# Designing a minibinder against an SHSP domain-containing protein

The target is an SHSP domain-containing protein from unclassified Planctomycetota.

Target sequence: MTDIMHRVLHSSFSTGQKPPDWVPAVDISEMCDHWEVIVELAGVRHDDIEVYTENRHLTITGWRHDPSSPEKVRLHQMEIEQGQFRRRVLLPAGVDEDAITARYRDGLLRVRIPKH

Starting binder, 76 residues: SDIVVLAIKIELITRPGPNGPELWLRLRMTAEDENGDIIFPSLNAPATPDVDLDALIQRLRARAERAAEEDALANQ

Structure prediction before any mutation:
Amino acid sequence: MTDIMHRVLHSSFSTGQKPPDWVPAVDISEMCDHWEVIVELAGVRHDDIEVYTENRHLTITGWRHDPSSPEKVRLHQMEIEQGQFRRRVLLPAGVDEDAITARYRDGLLRVRIPKH
Amino acid sequence: SDIVVLAIKIELITRPGPNGPELWLRLRMTAEDENGDIIFPSLNAPATPDVDLDALIQRLRARAERAAEEDALANQ
Repeated sequence: MTDIMHRVLHSSFSTGQKPPDWVPAVDISEMCDHWEVIVELAGVRHDDIEVYTENRHLTITGWRHDPSSPEKVRLHQMEIEQGQFRRRVLLPAGVDEDAITARYRDGLLRVRIPKH
Repeated sequence: SDIVVLAIKIELITRPGPNGPELWLRLRMTAEDENGDIIFPSLNAPATPDVDLDALIQRLRARAERAAEEDALANQ
């Protein structure tokens, strides 16, 4: 297990902020010249996503609306998490945190973080 | 590659520096490529009196264009 994955788990809950309603799953990969963080955000609209860096942390935050039809008459099972989400990732040494780019398609947010 | 800029957000942020807190700009752009994919380039830069905001915005646009081009090549 990589250092960044251990740091991701600790960083998600260390801010002192109000806890989010849910925490999205992430995969983290290292390439020769950059890191990639992939965030699972199915059903989240792009207008409801914020991605930024602060103090050596990457933060992905936003919210997901109730996906169900407003015409429903009864709930029989409700497992899809909704509401505010937040995930924080402590960035490893040697990255250019001031120049990240992310791409959102098909419910996956792919964040590219260049190495110096 | 053609992109459409949907939004630009500019914030003042404070970062720790060797002589105490320093003011920086955080610029975040939301752009859409030809395939409808959404691209979020971002840039942090010192908030000095001589900062060239137009140049920073053009750097963000160029990053979005490069990201759109790289994805198109990878999908060939």

Nothing here was tested at the bench: the structures are computed, and every effect on binding is a model's prediction.

## Trial 1: R63P

The edit R63P, in helix 1 of the binder, brings a predicted loss, so the starting design remains the incumbent. R63 lies against the target's A99. The proline that replaces it makes only a glancing contact with the target's T101. Elsewhere, the binder's F40 gains packing on the target's Y104, but that does not offset the loss. Proline fits poorly within a helix, which may add to the cost of losing the long arginine side chain.

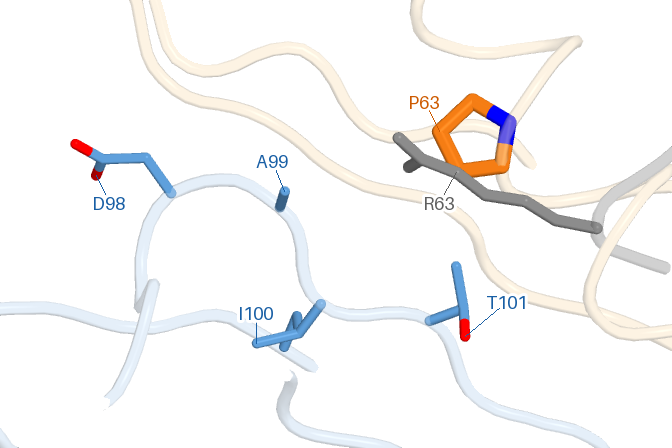
Close-up of R63P, with the old side chain in gray, the new one in orange and the target's D98, A99, I100 and T101 in blue. Here and below, any dashes link polar atoms that lie close in one sampled model; a bond that most other predictions lack is treated as absent in the text.

## Trial 2: I39T

With I39T, in strand 3, the binder is expected to be weaker, and the edit is dropped. In the incumbent, I39 packs against the target's R103. The threonine loses that contact, yet it hydrogen-bonds to the target's H46, packs on A102 and pairs with A102 backbone to backbone. The binder also sits differently on the target, so these contacts are not a like-for-like swap. One plausible reading is that the smaller, more polar side chain gives up useful nonpolar surface.

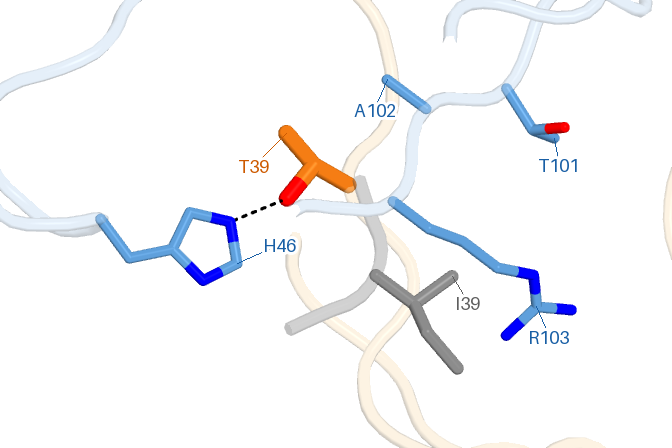
Close-up of I39T, with the target's H46, T101, A102 and R103.

## Trial 3: L6R

L6R, in strand 1, leaves predicted affinity essentially unchanged, and the incumbent stays. L6 has only slight contact with the target's H46, whereas the arginine forms a hydrogen bond to it. The new bond earns no visible benefit, perhaps because the arginine must give up contact with water to make it.

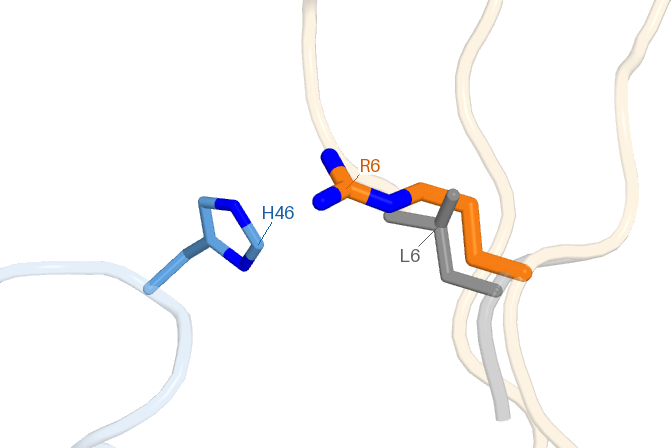
Close-up of L6R, with the target's H46.

## Trial 4: R15H

For R15H, also in strand 1, the predicted effect is negative, and R15 is kept. The arginine forms salt bridges with the target's E97 and D98; the histidine has no lasting contact with the target. Histidine is mostly uncharged at neutral pH, so the likely cost is a lost positive charge beside two acidic residues. Other contacts shift too. The binder's F40 gains packing on the target's I49 and V51, while R26, S42 and N44 each lose a hydrogen bond to the target.

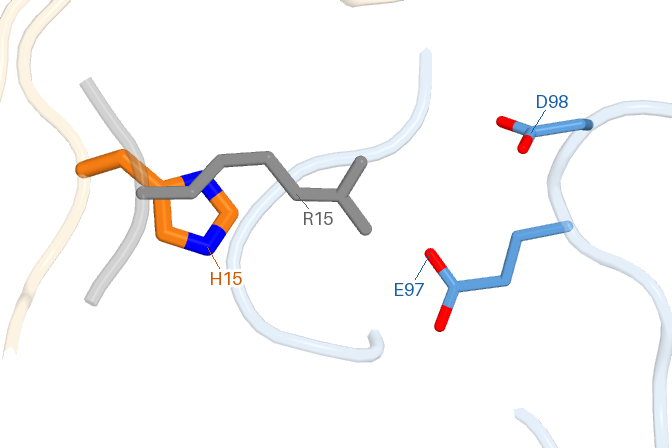
Close-up of R15H, with the target's E97 and D98.

## Trial 5: I38Q

I38Q, in strand 3, carries a large predicted loss and is not carried forward. In the incumbent, I38 packs on the target's H46, and its backbone pairs with that of Y104. The model does not settle on a reliable placement for the glutamine version, so its contacts cannot be compared. The result would be consistent with a polar amide being a poor substitute for a nonpolar side chain here, but the structure does not show that.

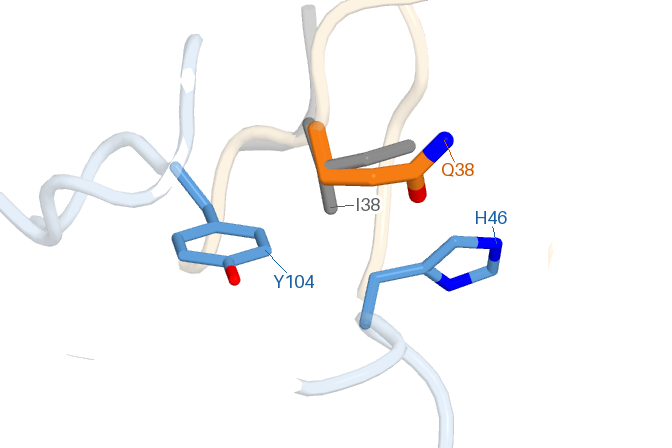
Close-up of I38Q, with the target's H46 and Y104.

## Trial 6: F40L

Predicted affinity falls with F40L, in strand 3, and the phenylalanine stays. F40 packs on the target's A102 and L109 while its backbone pairs with A102. The leucine keeps the backbone pairing but loses the packing. Several contacts change elsewhere in both directions: the binder's E70, for example, gains a salt bridge with the target's R112, while R15 loses its salt bridge with D98. The simplest inference is that leucine is too small to replace the nonpolar surface of the phenylalanine ring.

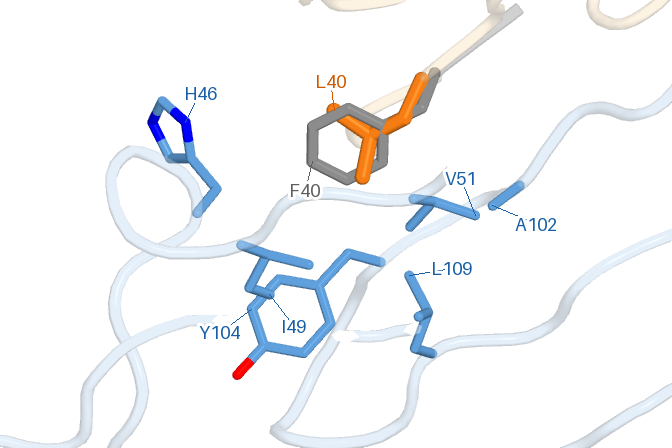
Close-up of F40L, with the target's H46, I49, V51, A102, Y104 and L109.

## Trial 7: A67S

A67S, in helix 1, is expected to make a stronger binder, and it is carried forward in the new incumbent. With alanine, the binder's backbone at this position hydrogen-bonds to the target's R103. With serine, the side chain makes a hydrogen bond to the same residue. Serine is nearly as small as alanine but brings a hydroxyl group, which probably suits a position facing a charged, polar arginine.

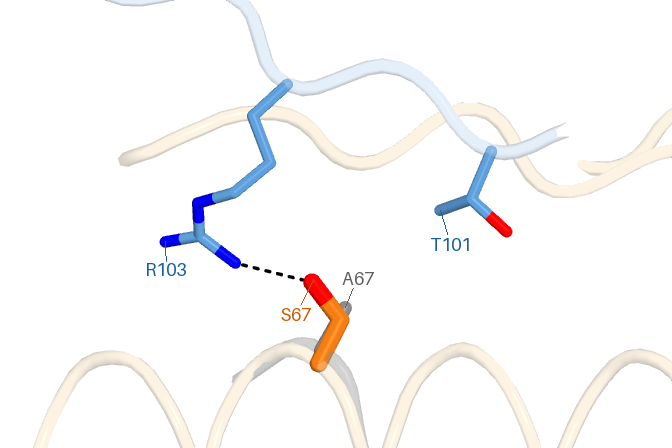
Close-up of A67S, with the target's T101 and R103.

## Trial 8: R26K

R26K, in strand 2, produces a large predicted loss, so R26 is retained. The arginine packs on the target's Y52, and its side chain hydrogen-bonds to the backbone of T53. The lysine still packs on Y52 and gains a salt bridge with E54, but the bond to T53 is gone. Positive charge alone therefore does not seem to be enough; arginine can form more hydrogen bonds than lysine, which may matter here. Even so, the contacts do not fully account for so large a drop.

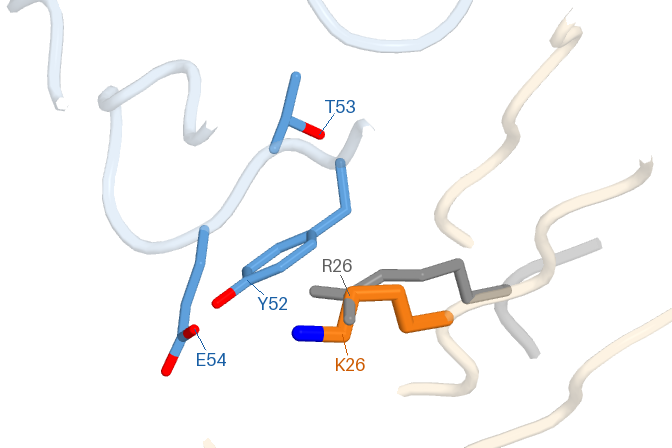
Close-up of R26K, with the target's Y52, T53 and E54.

## Trial 9: D33S

The edit D33S, in strand 2, has a strongly negative predicted effect and is rejected. D33 forms a salt bridge with the target's R103, and the serine makes no lasting contact at all. The binder shifts on the target as well. Its R26 leaves Y52 and the backbone of T53 for E50, and its R15 exchanges D98 for E54. Serine has no charge to offer R103, which probably contributes, though the shift makes it hard to isolate that effect.

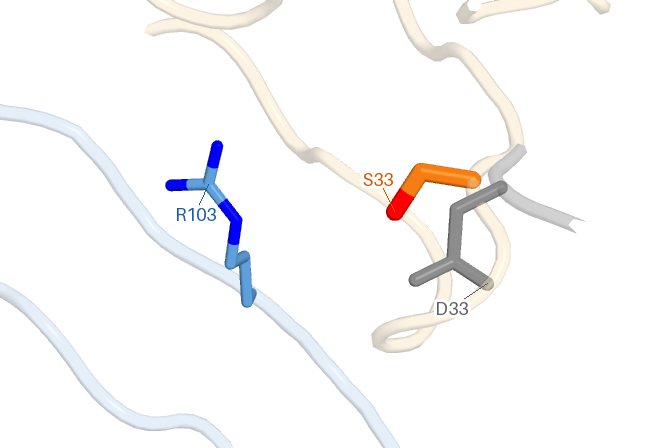
Close-up of D33S, with the target's R103.

## Trial 10: L43Y

L43Y, in strand 3, makes almost no difference to predicted affinity, and the incumbent is unchanged. L43 has slight contact with the target's D98, while the larger tyrosine packs on A99. Alanine offers little surface to pack against, which may be why the added contact brings no clear benefit.

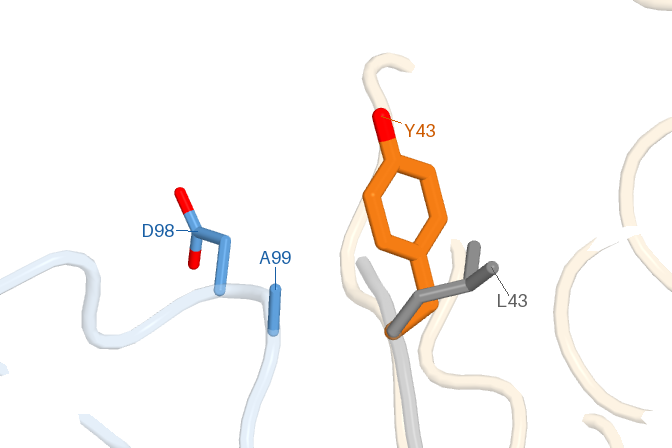
Close-up of L43Y, with the target's D98 and A99.

## Trial 11: D71G

Predicted affinity holds steady with D71G, in helix 1, and the edit is not adopted. D71 packs on the target's R103 and forms a salt bridge with it. Glycine has no side chain to do either, and only a faint contact remains. The binder's D37, however, gains packing on R103. That may compensate in part, since R103 has more than one acidic partner on the binder.

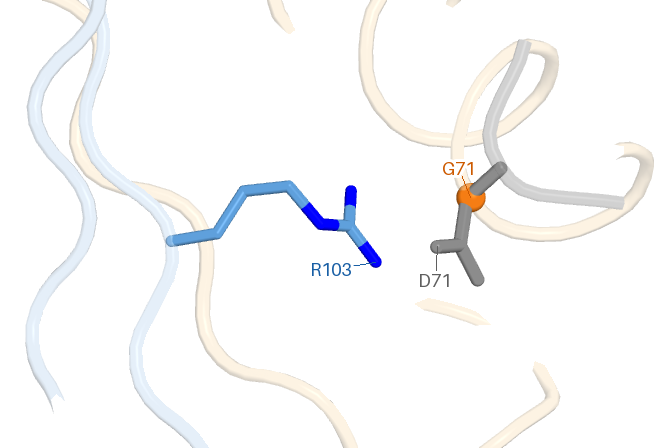
Close-up of D71G, with the target's R103.

## Trial 12: F40L

F40L is tried again, this time with S67 in the incumbent, and it is once more expected to bind more weakly. F40 is kept. In this background the phenylalanine packs on the target's H46, A102 and L109. The leucine holds on to A102, through both packing and backbone pairing, but loses H46 and L109. As before, the smaller nonpolar side chain appears to cover too little of the target.

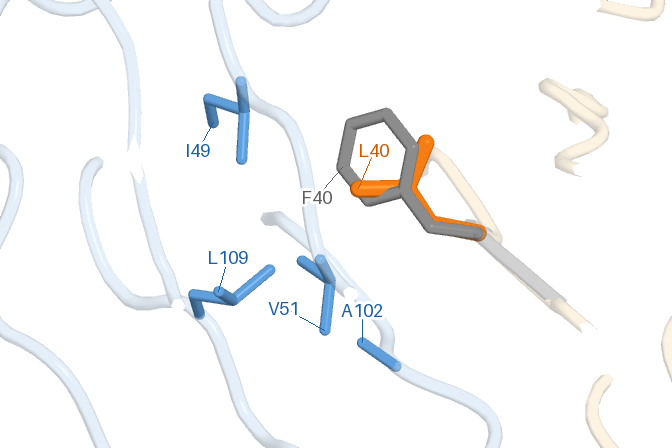
Close-up of F40L, with the old binder laid onto the new pose and the target's I49, V51, A102 and L109.

## Trial 13: F40H

Changing the same residue to histidine, F40H, gives a large predicted loss, and the incumbent stands. The histidine keeps the backbone pairing and the packing on the target's A102, and it too loses H46 and L109. Those are the same losses as with leucine, but the predicted penalty is greater. Histidine is aromatic but much more polar than phenylalanine, so an aromatic ring by itself does not seem to meet the need at this nonpolar contact.

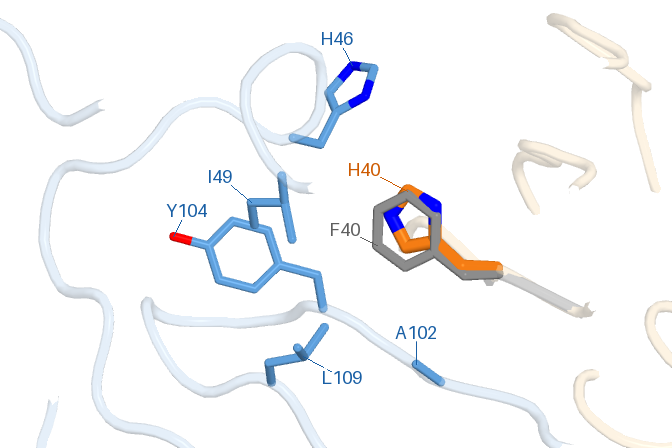
Close-up of F40H, with the target's H46, I49, A102, Y104 and L109.

## Trial 14: P41V

P41V, in strand 3, yields a predicted gain and joins S67 in the new incumbent. P41 has only slight contact with the target's I100 and T101, whereas the valine packs on T101. Next to it, the binder's F40 gains packing on the target's I49 and V51, and R28 packs on E50. There are losses too: R15 gives up its salt bridge with D98, S42 its backbone pairing with I100, and N44 its hydrogen bond to D98. On balance, the added nonpolar packing probably outweighs them.

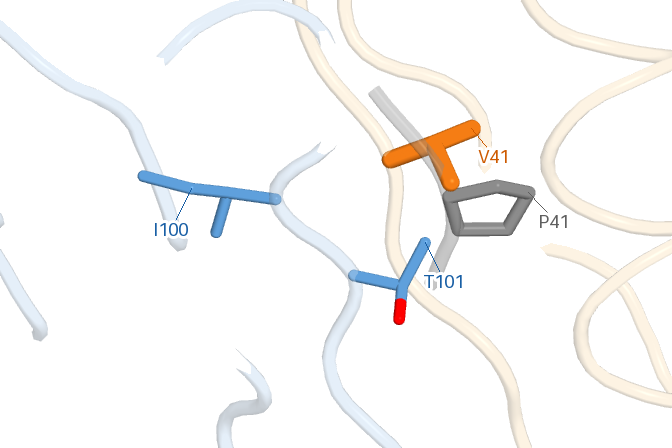
Close-up of P41V, with the target's I100 and T101.

## Trial 15: D37V

D37V, in strand 3, leaves the prediction about where it was, and D37 stays. The aspartate forms salt bridges with the target's R103 and R105 and packs on R105. The valine loses the charge but packs on both arginines, and the backbone of the binder's S67 gains a hydrogen bond to R103. Nonpolar contact with the long arginine side chains may roughly make up for the lost salt bridges.

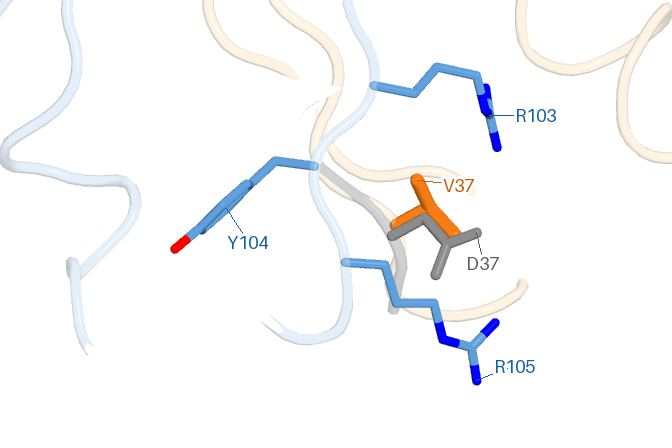
Close-up of D37V, with the target's R103, Y104 and R105.

## Trial 16: A68L

With A68L, in helix 1, predicted affinity decreases, and the alanine is kept. Both the alanine and the leucine have only marginal contact with the target's R103, so the extra bulk gains nothing directly. Nearby, the binder's R63 loses its hydrogen bond to the backbone of the target's I100, while E70 gains packing on R112. The larger side chain may disturb its surroundings, but the contacts do not settle the matter.

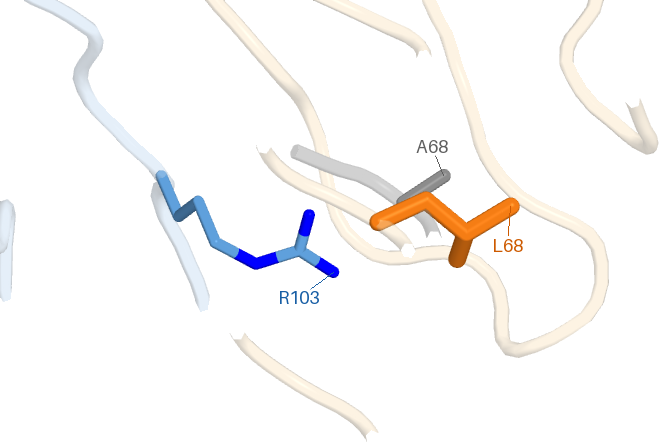
Close-up of A68L, with the target's R103.

## Trial 17: E70D

E70D, in helix 1, has no appreciable predicted effect, and the incumbent remains. E70 only grazes the target's R112, and the shorter aspartate does not reach the target in any lasting way. The charge is the same in both, and so little contact was present that there was little to lose.

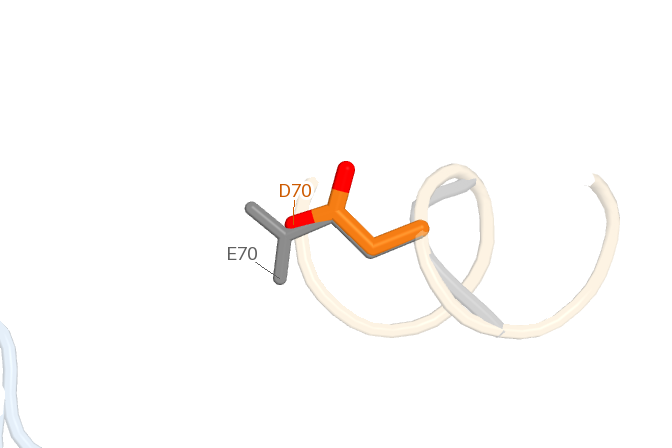
Close-up of E70D, with the old binder laid onto the new pose and no target residue close enough to be drawn.

## Trial 18: D2L/R28L/N35M

Three edits are made together here, D2L/R28L/N35M, and the combination is expected to be a stronger binder. All three enter the new incumbent. Positions 2 and 35 are in loops and have no lasting contact with the target before or after. R28, in strand 2, packs on the target's E50 and Y52 and forms a salt bridge with E50; the leucine keeps the packing without the charge. The binder's K9 now forms a salt bridge with E50, and R63 packs on T101, although the binder's E11 sits near E50 with the same negative charge. K9 may make up for the charge lost at position 28, but the trial cannot show which edit deserves the credit.

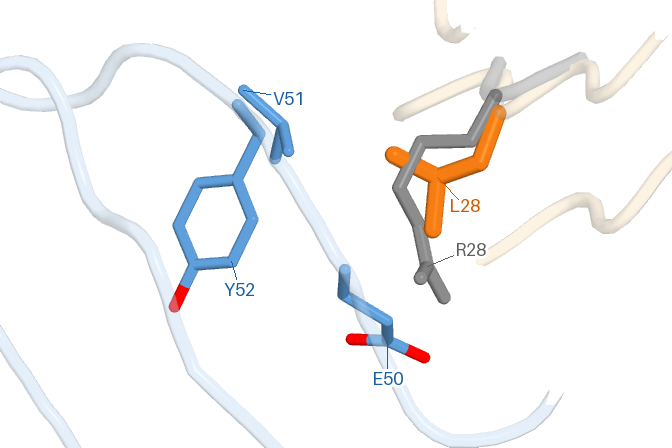
Close-up of R28L, with the target's E50, V51 and Y52.

## Trial 19: R26N

R26N, in strand 2, causes a sharp drop in predicted affinity and is rejected. R26 packs on the target's Y52 and forms a salt bridge with E54. The asparagine, shorter and uncharged, has only slight contact with Y52 and none with E54. The binder's R63 also loses its packing on T101. The loss of both reach and positive charge is the likely reason.

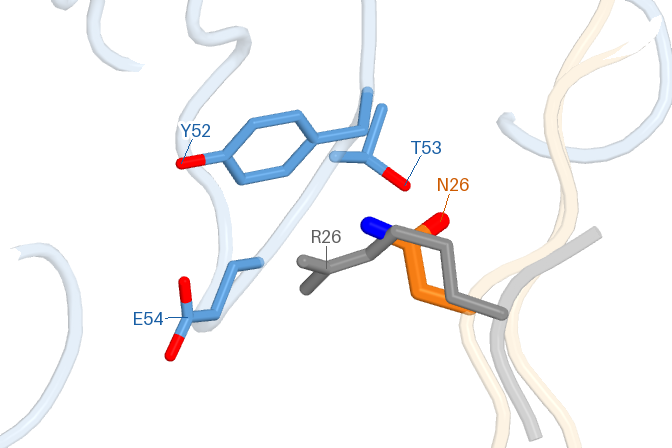
Close-up of R26N, with the target's Y52, T53 and E54.

## The final design

The best design is the incumbent from trial 18, which carries A67S, P41V and D2L/R28L/N35M. Its predicted gain over the starting binder is large.

Final binder: SLIVVLAIKIELITRPGPNGPELWLRLLMTAEDEMGDIIFVSLNAPATPDVDLDALIQRLRARAERSAEEDALANQ

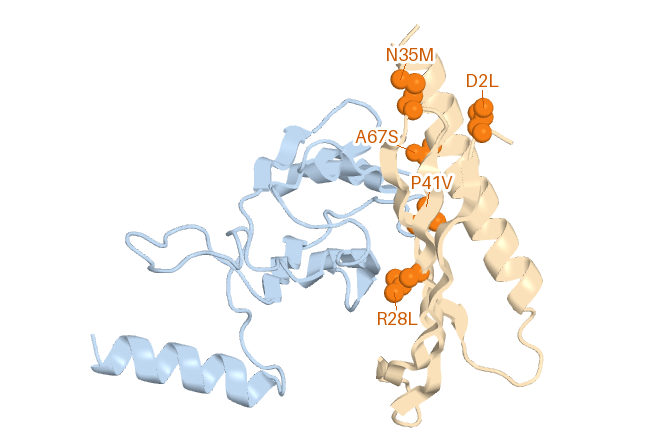
The whole final complex, with the target in pale blue, the binder in pale orange and the side chains that differ from the start shown as orange spheres.

## What this target wants from a binder

The predictions favor a large, nonpolar aromatic side chain at binder position 40. In the final model F40 packs on the target's H46, I49, V51, Y104 and L109. Leucine is predicted to be worse in two backgrounds, and histidine much worse, so both size and nonpolar character seem to count. The neighboring strand positions point the same way: isoleucine is favored over glutamine at 38 and over threonine at 39, and valine over proline at 41. The structural evidence at 38 and 39 is less clear, because one edited pose is unreliable and the other has moved.

Position 26 calls for arginine, which reaches the target's Y52 and E54. Lysine and asparagine both bring large predicted losses, so neither charge without arginine's bonding capacity nor a short polar group appears to suffice.

The target's R103 favors acidic and polar partners, but they do not all matter equally. Aspartate at 33 looks important, though its only replacement also shifted the pose. Serine at 67 is favored over alanine. The aspartates at 37 and 71 can be replaced with little predicted change, even though both form salt bridges.

In helix 1, the predictions disfavor proline at 63 and leucine at 68. At position 15, arginine is favored over histidine, but its salt bridges with E97 and D98 are absent from the final model, so that preference may depend on the background. Positions 6, 43 and 70 appear tolerant of the edits tried. Leucine at 28 works as part of a trio with L2 and M35, and its own contribution remains unknown.

In short, the predictions favor nonpolar bulk along strand 3, arginine at 26 and aspartate at 33. They also caution against judging an edit by its count of new contacts, since several added contacts bring no predicted gain.